The starting design was an 84-residue helical minibinder modelled against methylated-DNA--protein-cysteine methyltransferase from a Moraxellaceae bacterium. All structures and binding effects were computed predictions, and none was measured experimentally.

Target sequence: MGEKQQAILMALNAIPEGHVTSYGEVARRAGLPGYARMVCRVLRDLPDRSTTPWWRVIRADGRFGMDEDCVAGREQRQRLRAEGVNMSASKVTGPWWQA

Starting binder: SERARESREFIEKSHEFSDKVNELAPLIGSEKEKEEFYEKLTELQDKLIDLTGENVSEEDKREIFKLMSEILEILAKAIERLNQ

In silico complex, binder last:
Amino acid sequence: MGEKQQAILMALNAIPEGHVTSYGEVARRAGLPGYARMVCRVLRDLPDRSTTPWWRVIRADGRFGMDEDCVAGREQRQRLRAEGVNMSASKVTGPWWQA
Amino acid sequence: SERARESREFIEKSHEFSDKVNELAPLIGSEKEKEEFYEKLTELQDKLIDLTGENVSEEDKREIFKLMSEILEILAKAIERLNQ
């Protein structure tokens, strides 16, 4: 696993419970502004038994990046609700991960 | 389809733009402007990641071009300062 991938994983694992962030913000916190696509790759390639909180990453406008029609999209919503994240059916209002 | 292919090309070229302007970040001497640059770049990339390959709407294109224009304006100011 490369240094950039490790930095992204560290940033992902730092997202606090009950908070959300964007792909771009994960990249920025990893010290890799402009690497948001690599964040997507790292999330996609997570092992099934990973404890990395992939469900805490959403679109910057607060909308979900995955449809309720897919299993992962439904699981994301369920986990965020269980963590007490403020959300409607279509949008998360916060709290957002702050510096 | 042709529209889906054109949308995928637009998304890919927009990512290429993002990569190329990121390489120019060192030209920005002002910390405040560099922070603004990265904020816009992050916003651009977040929008691009959310797009599908099926169809990119005209609204999506306008928003992306607006962000690109703002990024270029920051870079243009930085380049102008280097030439002074």
């Amino acid at each position: 696993m490369g240094e950039k991938q490790q930095a992204i994983l560290m940033a992902l694992n730092a997202i606090p419970e009950g908070h959300v962030t964007s792909y771009g913000e994960v990249a920025r916190r990893a010290g890799l502004p402009g690497y948001a696509r690599m964040v997507c790759r790292v999330l996609r390639d997570l092992p099934d038994r990973s404890t990395t909180p992939w469900w805490r990453v959403i679109r910057a406008d607060g909308r979900f990046g995955m449809d309720e029609d897919c299993v992962a999209g439904r699981e994301q919503r369920q986990r965020l609700r269980a963590e007490g994240v403020n959300m409607s059916a279509s949008k998360v209002t916060g709290p957002w991960w702050q510096a | 389809s042709e529209r889906a292919r054109e949308s995928r090309e637009f998304i890919e070229k927009s990512h290429e733009f993002s990569d190329k302007v990121n390489e120019l970040a060192p030209l920005i001497g002002s910390e405040k402007e560099k922070e603004e640059f990265y904020e816009k770049l992050t916003e651009l990339q977040d929008k691009l990641i959310d797009l599908t390959g099926e169809n990119v709407s005209e609204e999506d294109k306008r928003e992306i071009f607006k962000l690109m224009s703002e990024i270029l304006e920051i870079l243009a100011k930085a380049i102008e300062r280097l030439n002074q």

On the binder's first helix, Glu12 and Asp19 formed salt bridges with target Arg37, His15 lay against that arginine, and Asn22 hydrogen-bonded to the target backbone. The second helix ran from Tyr38, beside target Pro33, through Leu41, Thr42, Gln45, Asp46 and Ile49 to Asp50, which paired with target Arg59. Each design was built from the incumbent, the best so far, and compared with it. All replacements were in the binder.

The first design was N22Q/T42N. Asn22 had hydrogen-bonded to the backbone of target Pro33, and Thr42 had rested on target Gly24. It ranked worse. No reliable binding pose emerged, and the effects of lengthening one side chain and making the other more polar could not be separated.

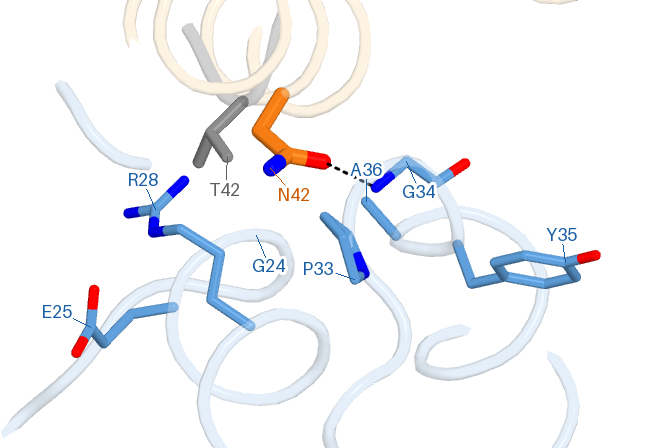
T42N near target Gly24, Glu25 and Arg28, with the old side chain gray, the new one orange and target residues blue. Dashes in these pictures mark polar contacts in a single prediction; the text goes by what most predictions agree on, which may be fewer bonds.

I49V shortened an isoleucine nestled among target Tyr23, Ala36, Arg37 and Cys40. The ranking was essentially unchanged, and Ile49 stayed. Valine reached the same residues, suggesting that either branched hydrophobic side chain suited this patch.

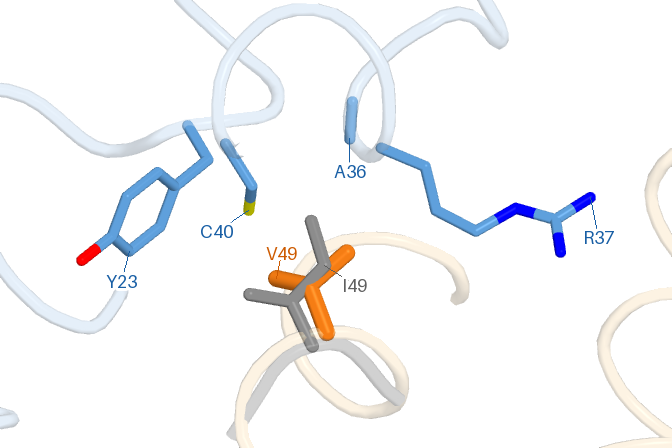
I49V among target Tyr23, Ala36, Arg37 and Cys40.

N22S/E35N replaced Asn22, the partner of the target Pro33 backbone, along with Glu35, which had no stable target contact. This design ranked lower. Its placement was uncertain; serine may have been too short to engage the target loop, although it was not tested alone.

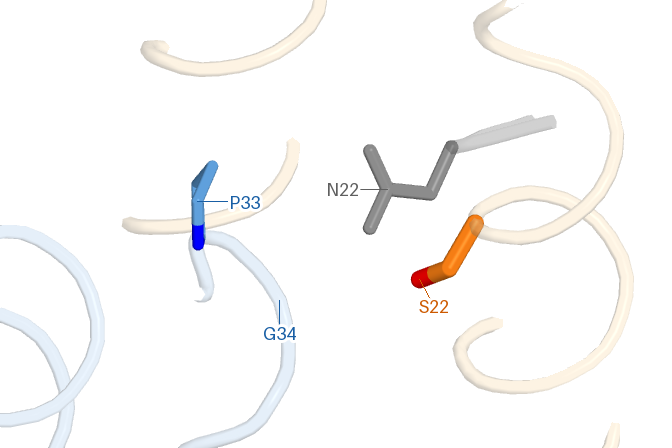
N22S beside target Pro33 and Gly34.

In E35K/I49P, the non-contacting Glu35 became lysine and Ile49, on the target's Tyr23 patch, became proline. The result ranked far worse, with no dependable pose. Proline lacks a backbone amide hydrogen and probably distorted the second helix, though the charge reversal may have contributed.

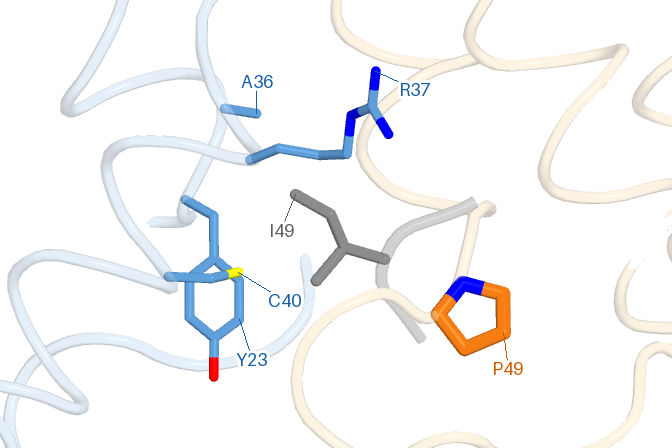
I49P laid onto the earlier design's pose, with target Tyr23, Ala36, Arg37 and Cys40.

Q45R/I49M altered the same isoleucine together with Gln45, which had touched target Gly34 and hydrogen-bonded to the backbones of Gly34 and Ala36. It ranked much lower, and the binder could not be placed with confidence. Arginine would have brought positive charge near target Arg37, while methionine is longer and more flexible than isoleucine; either could have been responsible.

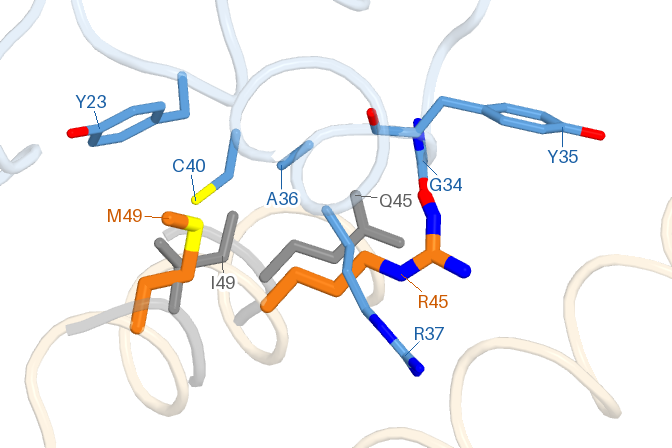
Q45R/I49M with target Tyr23, Gly34, Ala36, Arg37 and Cys40.

Q45E exchanged the amide that bonded to the target's Gly34 and Ala36 backbones for a carboxylate. The design ranked about level with the incumbent and was not adopted. Glu45 still lay on Gly34 but traded the hydrogen bonds for a salt bridge with target Arg37, apparently an even exchange.

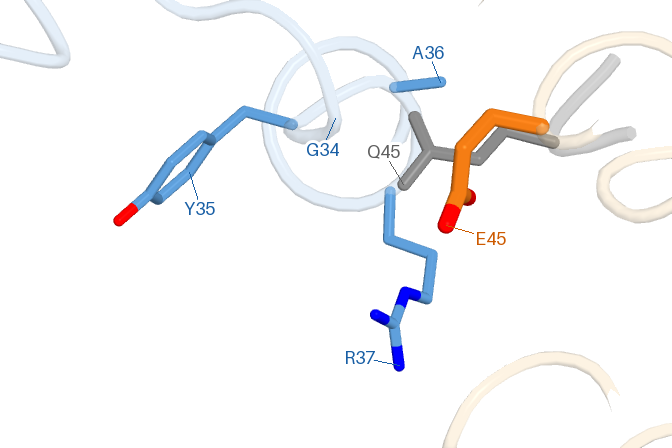
Q45E near target Gly34, Ala36 and Arg37.

E39W/I49W put tryptophan in place of Glu39, which lacked a steady contact, and Ile49, which sat against target Tyr23 and Cys40. This combination ranked far lower. No credible pose was found, plausibly because an indole was too large for the space at position 49, although neither replacement was isolated.

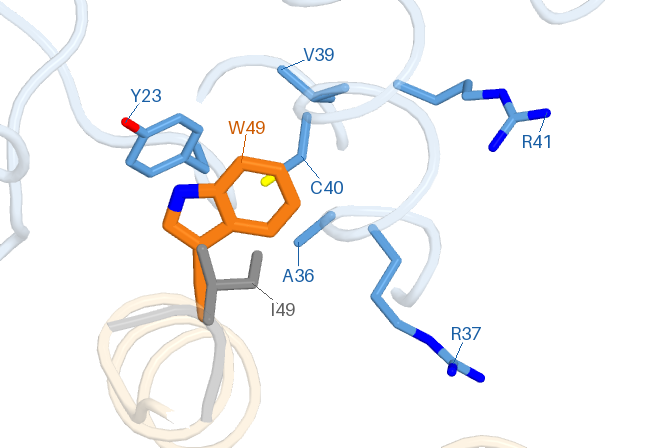
I49W laid onto the earlier design's pose, near target Tyr23, Arg37, Cys40 and Arg41.

H15W enlarged the ring that rested on target Arg37. The design ranked better and became the incumbent. Trp15 kept the same partner, and its broader aromatic face probably offered better packing and a stronger cation–π interaction with the arginine.

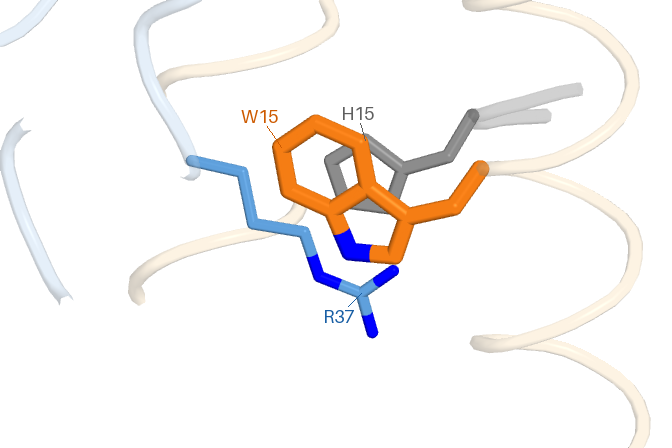
H15W against target Arg37.

D46W replaced an aspartate that hydrogen-bonded to the backbone of target Gly24 and touched Ala60. It ranked far worse than the Trp15 incumbent. The pose became unreliable, as might be expected if a bulky ring had displaced a small hydrogen-bond acceptor from a tight site.

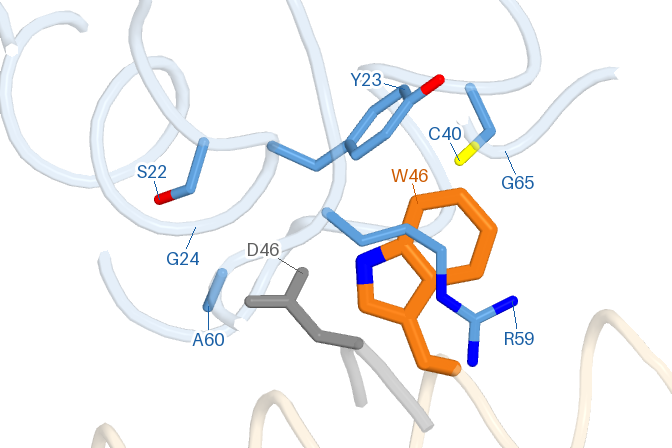
D46W near target Ser22, Tyr23, Gly24, Arg59 and Ala60.

K13E/T52E changed Lys13 in the first helix and Thr52 in the loop after the second, neither of which consistently touched the target. The pair ranked much higher and was carried forward. The glutamates made no steady contact either, but binder Asp50 gained a hydrogen bond to the backbone of target Ala60 and packed against Ala60 and Asp61. Added negative charge may have complemented this arginine-rich surface, or the loop may have settled differently. The contacts did not establish the cause or which replacement mattered.

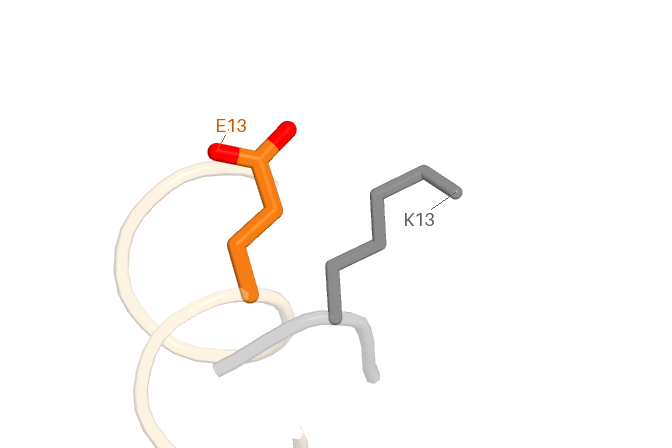
K13E, with no target residue close enough to be drawn.

D46S/E54Q removed acidic groups from both positions. In the new incumbent, Asp46 hydrogen-bonded to target Ser22 and the Gly24 backbone and touched Ala60, while loop residue Glu54 formed salt bridges with target Arg59 and Arg63. The design ranked lower. Ser46 only grazed Ala60, and Gln54 had no lasting partner. Binder Asn22 gained a bond to the Pro33 backbone, but Leu41 and Thr42 lost their packing and Asp50 its backbone hydrogen bond with Arg59. Removing the carboxylates therefore seemed to loosen the wider interface.

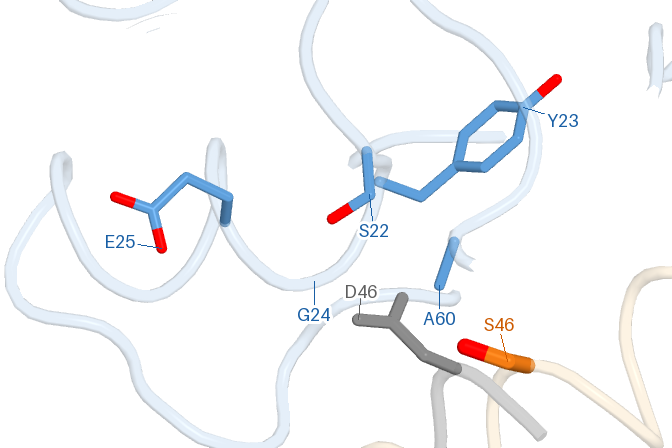
D46S near target Ser22, Gly24 and Ala60.

D46E added a methylene to the aspartate that engaged target Ser22, Gly24 and Ala60. This replacement ranked worse. Glu46 preserved the hydrogen bonds and also pressed on Gly24, but binder Asp50 no longer packed against Ala60. The site appeared sensitive to length even when charge was conserved.

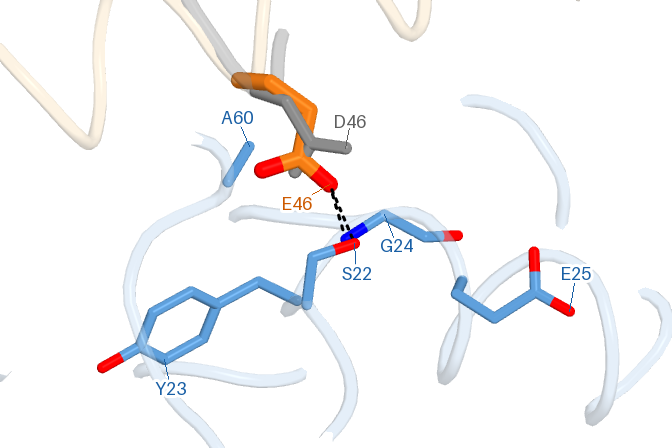
D46E near target Ser22, Gly24 and Ala60.

E39D shortened a glutamate that merely brushed target Arg28. There was no appreciable change in rank, so Glu39 remained. Asp39 formed a salt bridge with Arg28, but an ion pair at the rim, competing with water, may have added little.

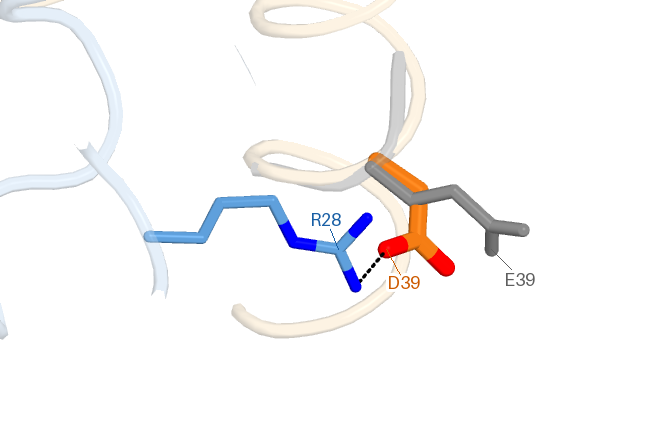
E39D beside target Arg28.

D46Y placed an aromatic ring where Asp46 had bonded to target Ser22 and the Gly24 backbone. It ranked far lower. As with tryptophan, no trustworthy pose resulted, again pointing to limited room and a preference for a compact acceptor.

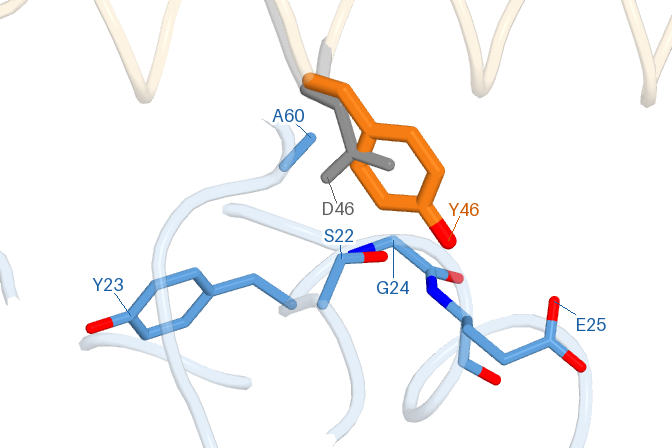
D46Y laid onto the earlier design's pose, with target Ser22, Gly24 and Ala60.

E39K/L41R introduced positive charges at Glu39, on the fringe of target Arg28, and at Leu41, which covered target Gly34. The design ranked much worse. Neither new side chain held a contact, and the binder shifted: Tyr38 left Pro33, Thr42 left Gly24, and Gln45 lost its bond to the Gly34 backbone. Asp46 picked up contacts with target Arg59 and Ala60, and Asp50 with Gly65, evidently without compensating. Charge repulsion and lost hydrophobic packing were both plausible causes.

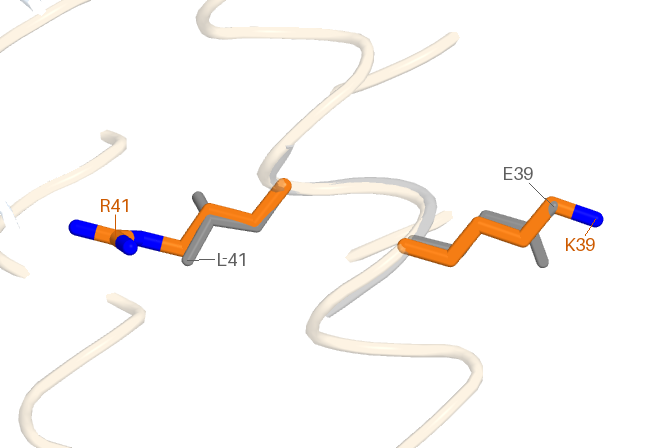
E39K/L41R, with the old binder laid onto the new pose and no target residue close enough to be drawn.

W15Q/E54R replaced the tryptophan lying on target Arg37 and the glutamate paired with target Arg59 and Arg63. It too ranked far worse. Gln15 touched and hydrogen-bonded to Arg37 but offered no aromatic face. Arg54 paired with target Asp61 yet sat close to Arg59 and Arg63, probably turning attraction into repulsion, and binder Ile49 lost contact with Cys40. The share of each replacement was unresolved.

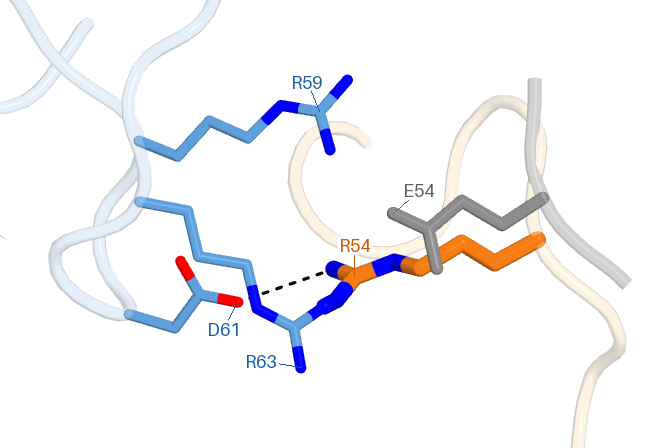
E54R among target Arg59, Asp61 and Arg63.

N22L/E43R changed Asn22, which by then hydrogen-bonded to the backbone of target Gly34, and Glu43, which had no stable partner. This design ranked higher and became the incumbent. Leu22 packed against target Gly34 and Tyr35, whereas Arg43 made no steady contact. Hydrophobic packing may have served this loop better than a polar side chain, although leucine was not tested alone.

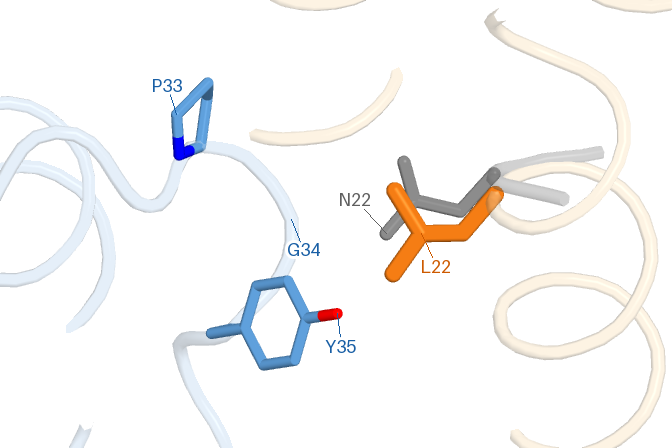
N22L beside target Pro33, Gly34 and Tyr35.

That design was the best overall. It carried K13E/H15W/N22L/E43R/T52E, ranked far better than the start, and had a confidently predicted interface.

Final binder: SERARESREFIEESWEFSDKVLELAPLIGSEKEKEEFYEKLTRLQDKLIDLEGENVSEEDKREIFKLMSEILEILAKAIERLNQ

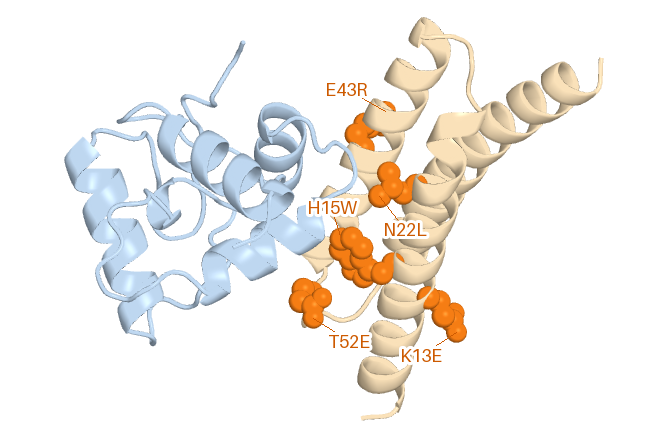
The final complex, with the target pale blue, the binder pale orange and side chains that differ from the start as orange spheres.

Overall, the predictions favored a binder that met the target's arginines with aromatic and acidic side chains: Trp15 and Glu12 at Arg37, and Glu54 at Arg59 and Arg63. Position 46 was best served by aspartate, bonded to target Ser22 and the Gly24 backbone, while Asp50 engaged target Arg59 through Asp61. Position 49 accepted isoleucine or valine against target Tyr23, Ala36 and Cys40, and position 45 accepted glutamine or glutamate. Binder Leu22, Tyr38 and Leu41 covered the target loop from Pro33 to Tyr35, with Thr42 on Gly24 and Arg28. The glutamates at 13 and 52 helped as a pair without steadily touching the target.

The predictions argued most directly against enlarging Asp46. With less certainty, because the replacements came in pairs, they also disfavored serine at 46, proline or larger side chains at 49, loss of the acid at 54, and positive charge at 39, 41, 45 or 54.